Engineer: Which surface of the target, the DUF4259 domain-containing protein from Embleya, does the binder cover? These are the two chains at the start.

Target: MGSWGVGPFDNDMATDFVRDLDNSPGSERIVMIERALEASADPSEGFLDHDEAAVAVAAAAIIAASLPGGTPFQVAFEPGSLTGEGLESIPTTVPQLAARALERVIAEDSELDTLWAETNEHEAWRTSVRMLRDSLTEAANEGA
Starting binder: DEEEEEEEEDEELEEKIERLKEMIEEKFEEVEEAMEEYEEAAEEEDDDDDEEERERLRAALINALAVLVILMTLLVVLLARLRRRRRASQ

Analyst: It covers a largely greasy, helical face. On the target, V57, A61 and A64 line one side, and L112, L115, W116, W125, S128, M131 and L132 line the other. Two loops border it, one around P8 and F9, the other running from P68 to F73. Acidic residues such as E118, E138 and E142 add negative charge. The binder is a 90-residue minibinder that lays its second helix along this face, while its first helix adds a few contacts. The structures and binding effects here are all calculated; none has been measured.

Engineer: Trial 1 changes two residues of the second helix in the starting design. True or false: I70N+M72F makes the binder a weaker binder of the target.

Analyst: True, it becomes much weaker by prediction. In the starting design, I70 sits against the target's A58, A61 and F77, and M72 lies against W116 and W125. With both mutations, the model finds no reliable placement for either new side chain. Asparagine brings a polar amide to a greasy patch, which probably hurts, but the pair was changed together, so the loss can't be divided between them. The starting design remains the current lead.

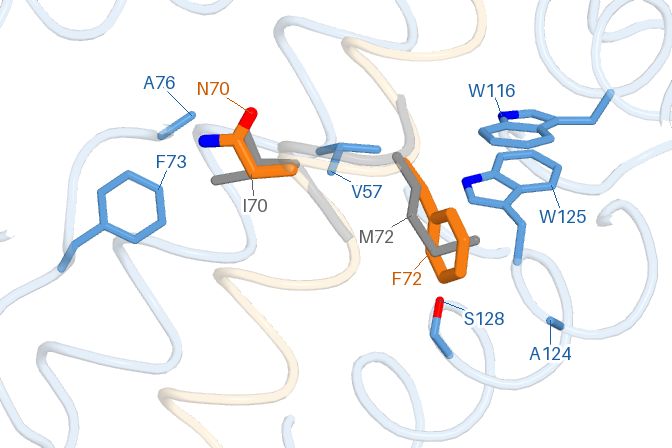
Close-up of I70N+M72F near target residues V57, F73, W116, W125 and S128, with the old side chains gray, the new ones orange and the target's residues blue. Dashes in these pictures mark polar contacts in a single prediction; the text counts only contacts that most of the models share.

Engineer: Trial 2 turns to the first helix. Is binding to the target preserved in the K16R variant?

Analyst: Preserved and improved, the model predicts. K16 rests on the target's P8; R16 instead reaches F9 and E78. Arginine keeps the positive charge, which suits acidic E78, and the new contact with F9 may also contribute. The contacts don't show which matters more. Nearby, the binder's L74 gains F77 but loses D12, and A59 loses G70. K16R is carried forward as the current lead.

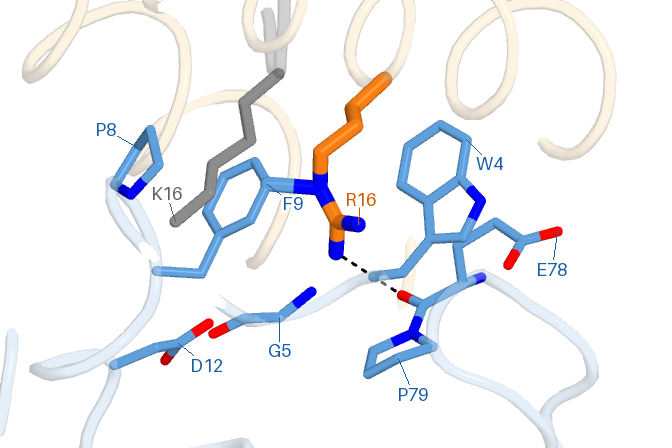
Close-up of K16R near target residues P8, F9, D12 and E78.

Engineer: Trial 3 trims a leucine on the second helix. Does the L78A variant retain less affinity for the target than the current lead?

Analyst: No, it's predicted to retain about the same. L78 touches the target's F9, and the shorter A78 has no steady contact with the target at all. I70 also loses its contact with V75. Leucine's extra greasy bulk seems to earn little here, perhaps because F9 has other binder neighbours, R16 among them. The current lead stays as it is, with L78.

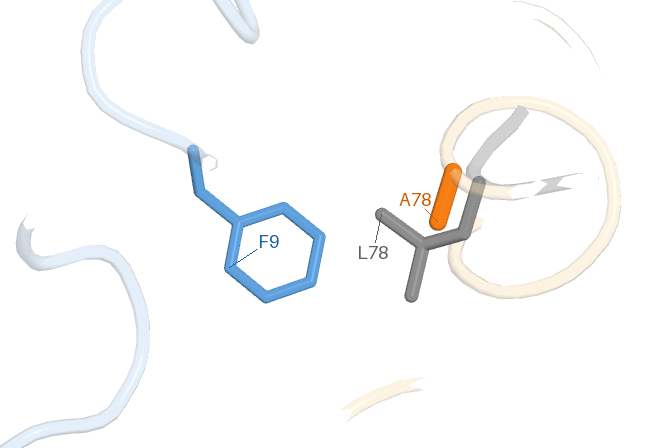
Close-up of L78A near target residue F9.

Engineer: Trial 4 returns to position 72, this time alone. Is the M72Y variant a stronger or weaker binder than the current lead?

Analyst: Weaker, and by a large margin in the predictions. M72 lies against W116 and W125 of the target, while the model can't place Y72 with any confidence. An aromatic side chain might look at home beside two tryptophans, yet the rigid ring is probably harder to fit than methionine's flexible chain. M72F also fared badly in trial 1, though I70N came with it. M72 stays, and the current lead is unchanged.

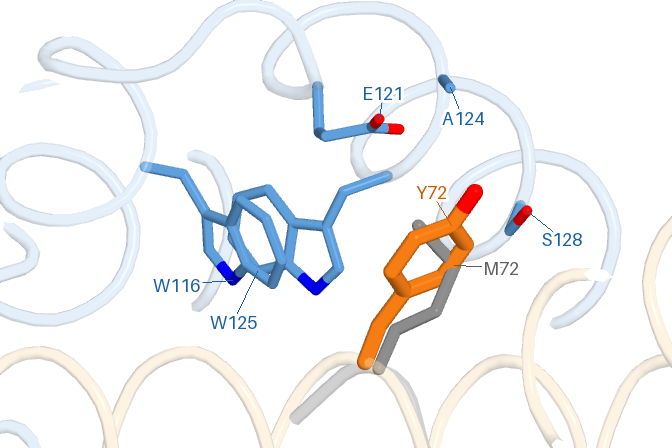
Close-up of M72Y near target residues W116, A124, W125 and S128.

Engineer: Trial 5 pairs a first-helix mutation with a second-helix one. Could you give me your verdict on L13M+A59S: a help, a hindrance, or neither for binding the target?

Analyst: Neither, really; predicted binding stays about level. L13 only grazes the target's P8 and F9, and M13 settles more firmly against P8. A59 is just within reach of P68, and S59 makes similarly light contact with P68, G69 and G70. Swapping one greasy side chain for another and adding a small hydroxyl at the edge may simply change too little, though the pair can't show whether two small effects cancel. Neither mutation is kept.

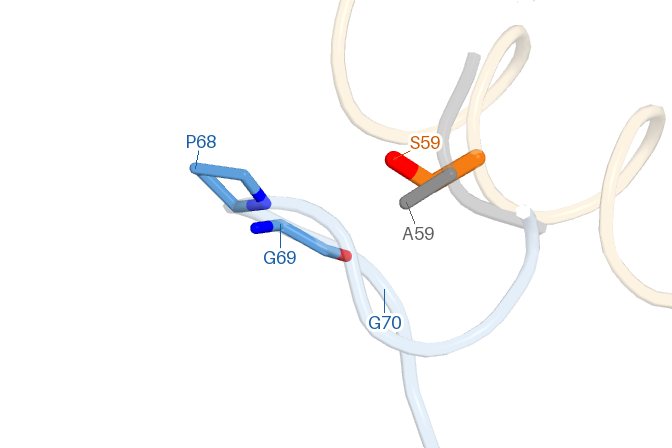
Close-up of A59S near target residues P68, G69 and G70.

Engineer: Trial 6 removes a charge from the second helix. True or false: R58I makes the binder a weaker binder of the target.

Analyst: True, it's predicted to be plainly weaker. In the current lead, R58 forms a salt bridge with the target's E138, and its side chain also hydrogen-bonds to the backbone of S135. I58 has no steady contact with the target, and the binder's M35 loses its contact with M131. Isoleucine can't replace a positive charge beside an acidic residue, which likely explains much of the drop. R58 stays in the current lead.

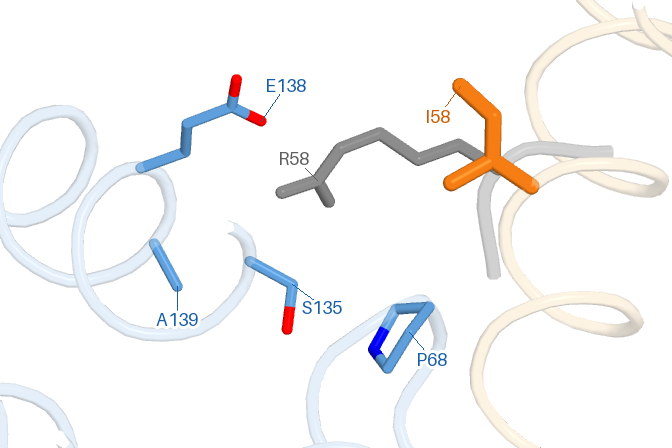
Close-up of R58I near target residues P68, S135, E138 and A139.

Engineer: Trial 7 goes back to position 16. Is binding to the target preserved in the R16A variant?

Analyst: Yes, essentially preserved, according to the model. R16 touches F9 and E78; A16 gives up E78 but still meets F9, along with P8. Elsewhere, the binder's M23 gains W4 and M35 loses M131. So the charge near E78 doesn't look essential, and keeping contact with F9 may be enough to hold binding here. With no gain predicted, the current lead keeps R16.

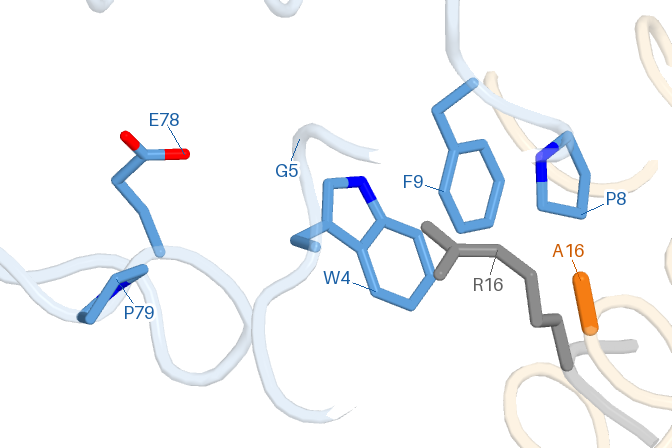
Close-up of R16A near target residues W4, P8, F9 and E78.

Engineer: Trial 8 lengthens a greasy side chain on the second helix. Does the V76M variant retain less affinity for the target than the current lead?

Analyst: No, it's expected to hold more. V76 sits against the target's L115 and W116; M76 keeps both and adds L112. The longer nonpolar chain probably buries more greasy surface. Around it, T73 gains V57, while I70 loses V75 and A80 loses L115. V76M joins K16R in the current lead.

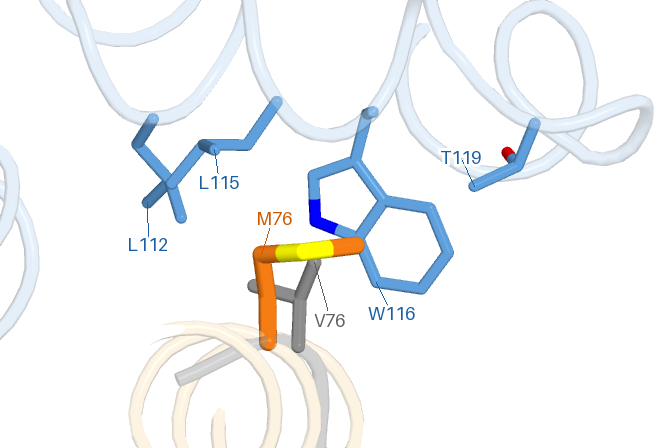
Close-up of V76M near target residues L112, L115, W116 and T119.

Engineer: Trial 9 swaps a charged residue on the first helix for a greasy one. Is the R19L variant a stronger or weaker binder than the current lead?

Analyst: Neither; the prediction puts it about on par. R19 has no steady contact with the target, so little is lost with it. L19 does find the target's W4, a sensible greasy pairing, but that one added contact doesn't translate into a predicted gain. The contacts don't say why. R19 stays.

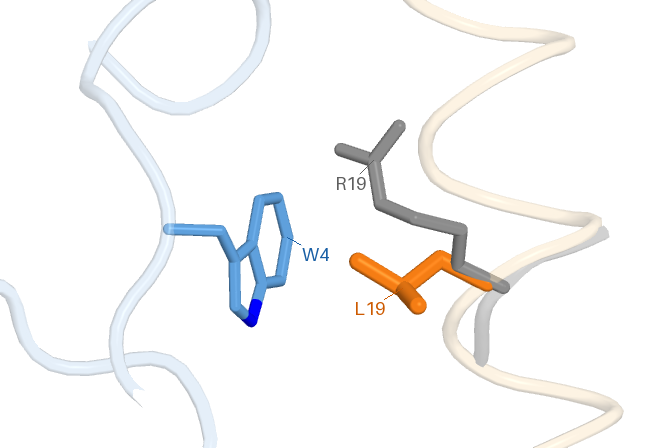
Close-up of R19L near target residue W4.

Engineer: Trial 10 shortens a valine in the second helix. What's your verdict on V69A: a help, a hindrance, or neither for binding the target?

Analyst: A hindrance, and a large one in the predictions. V69 nestles among W125, S128, V129 and L132 of the target. A69 has only light contact with V57 and L132. The binder's L65 also loses S128 and L132, and L68 picking up S128 doesn't make up for it. Alanine is probably too small to fill this greasy spot. The current lead keeps V69.

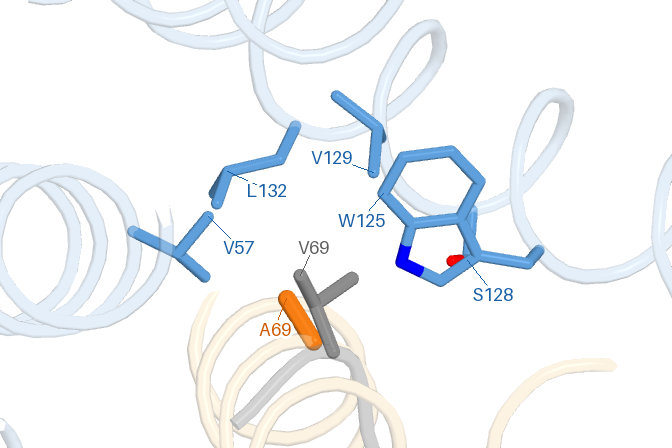
Close-up of V69A near target residues V57, W125, S128, V129 and L132.

Engineer: Trial 11 adds a single hydroxyl to the second helix. True or false: A66S makes the binder a weaker binder of the target.

Analyst: True, it's predicted to be weaker. Both A66 and S66 rest against the target's A61, so the direct contact survives. What changes is polarity: serine places a hydroxyl against a nonpolar neighbour, a likely cost. V69 gains V57, but R16 loses F9, which may add to the drop. A66 is retained in the current lead.

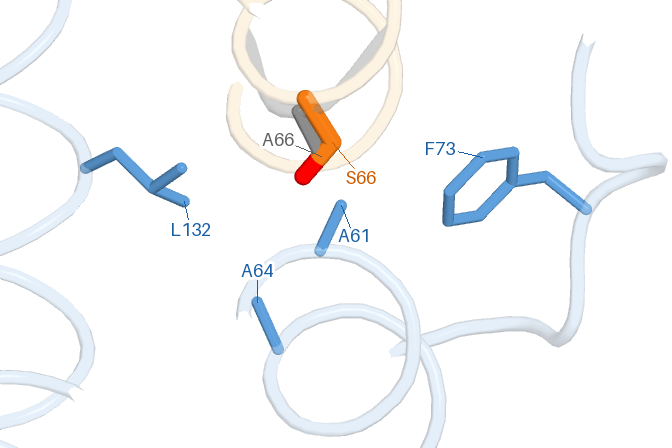
Close-up of A66S near target residues A61, A64, F73 and L132.

Engineer: Trial 12 revisits position 76 with a branched side chain. Is binding to the target preserved in the M76I variant?

Analyst: Yes, essentially preserved in the model. M76 and I76 touch the same three target residues: L112, L115 and W116. Both are sizeable and nonpolar, which probably explains the near tie. Among the neighbours, M23 gains F77 and A80 gains L115, while T73 loses V57. M76 remains in the current lead.

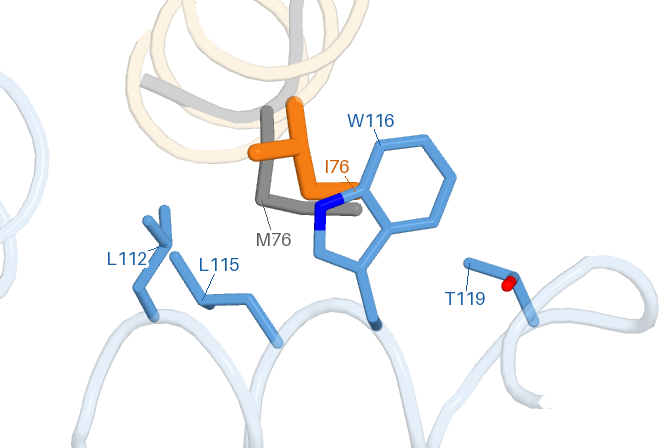
Close-up of M76I near target residues L112, L115, W116 and T119.

Engineer: Trial 13 makes two mutations on the second helix. Does the I62T+I70V variant retain less affinity for the target than the current lead?

Analyst: No, it's predicted to hold more. I62 lies against the target's A64 and S135; T62 keeps both and adds a hydrogen bond to S135. I70 touches A58 and A61, whereas V70 moves to V75. R58 now forms a salt bridge with E142, and N63 gains contact with G70 and a hydrogen bond to T71, although L65 loses S128. Threonine's hydroxyl suits S135, and valine stays greasy, but the two were tried only together, so neither can claim the gain. Both enter the current lead.

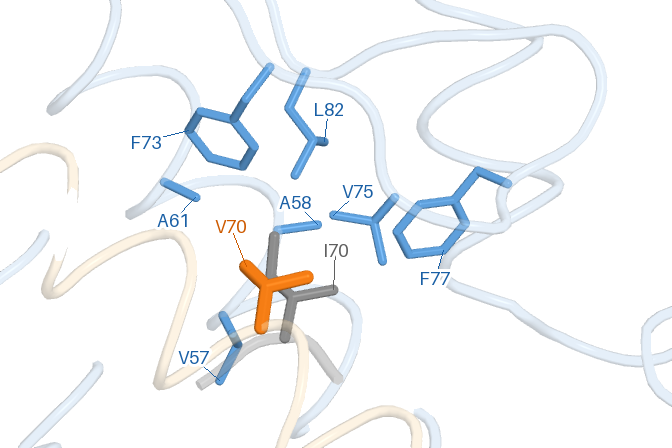
Close-up of I70V near target residues V57, A58, A61, F73, V75 and F77.

Engineer: Trial 14 strips the polar group from position 63, also on the second helix. Is the N63A variant a stronger or weaker binder than the current lead?

Analyst: Neither; it's modelled as about equal. N63 sits against the target's G70 and hydrogen-bonds to T71, while A63 merely grazes T71. R16 gains E78 and V70 gains V57, which may offset the loss. Either way, that hydrogen bond doesn't appear to be essential. N63 is kept.

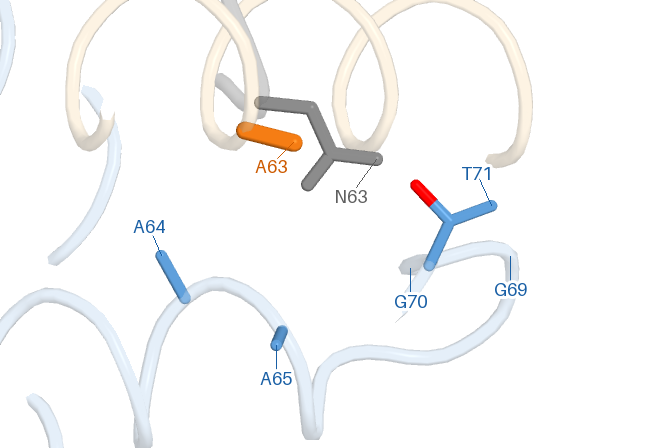
Close-up of N63A near target residues A64, G69, G70 and T71.

Engineer: Trial 15 puts a polar residue at position 78. Is L78S a help, a hindrance, or neither for binding the target?

Analyst: Neither, by prediction. L78 has only a glancing contact with P8 in the current lead, and S78 has an equally slight one with F9. N63 loses G70. With so little contact to begin with, a change in size and polarity probably has little to act on, in keeping with L78A. L78 stays.

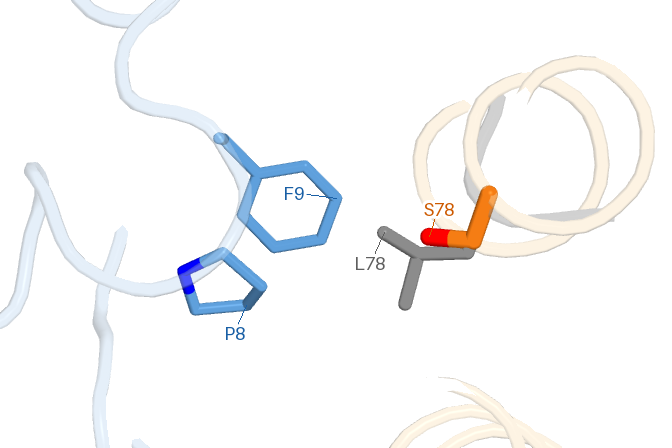
Close-up of L78S near target residues P8 and F9.

Engineer: Trial 16 neutralizes an acidic residue on the first helix. True or false: E12Q makes the binder a weaker binder of the target.

Analyst: False; its predicted binding hardly shifts. Neither E12 nor Q12 has a steady contact with the target, so removing the charge probably matters little. The binder's R81 trades a hydrogen bond to the backbone of P8 for contact with F9. E12 stays, and the current lead is unchanged.

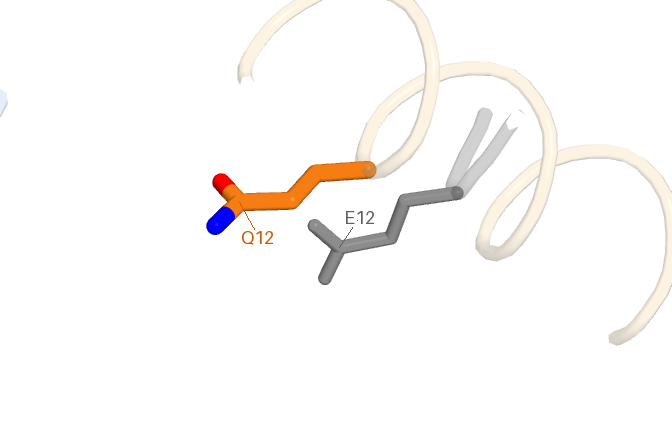
Close-up of E12Q, with no target residue close enough to be drawn.

Engineer: Which design finishes on top, and how does it compare with the start?

Analyst: The lead from trial 13 does, carrying K16R, V76M, I62T and I70V. It's predicted to bind far better than the starting design, though whether it binds in reality is unknown.

Final binder: DEEEEEEEEDEELEERIERLKEMIEEKFEEVEEAMEEYEEAAEEEDDDDDEEERERLRAALTNALAVLVVLMTLLMVLLARLRRRRRASQ

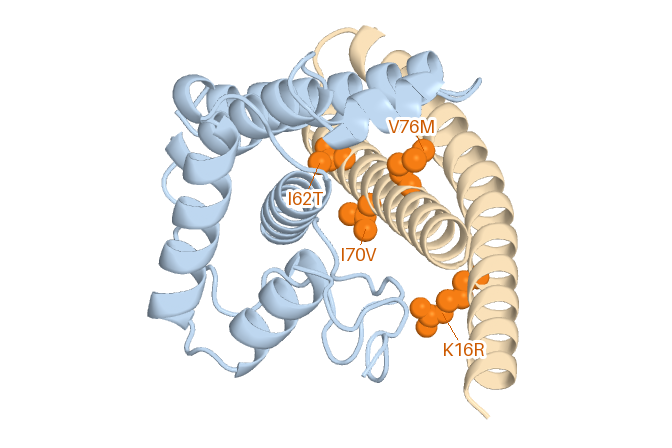
The whole final complex, with the target pale blue, the binder pale orange and the side chains that differ from the start shown as orange spheres.

Engineer: So what does this target want from a binder?

Analyst: The predictions favor a greasy second helix with well-matched sizes. V69 should fill the space by W125, S128, V129 and L132; alanine is too little. Position 72 favors methionine beside W116 and W125, and tyrosine there is predicted to be very costly. Position 76 wants a larger nonpolar side chain that reaches L112, L115 and W116, with methionine and isoleucine about equal. Position 66 favors small, nonpolar alanine against A61.

Polar groups pay off in particular places. R58 should keep its positive charge for the target's acidic E138 or E142. The binder's own E55 lies near E142, an unfavorable pairing that remains untested. Threonine at 62 and valine at 70 look good together, but their separate effects are unknown, as is asparagine's share of the damage at 70.

Other positions are forgiving. Arginine beats lysine at 16, yet alanine matches arginine. Positions 63 and 78 tolerate the smaller side chains tried, and E12Q and R19L change little. What to avoid is a polar group against the greasy centre, an aromatic ring at 72, or a cavity at 69.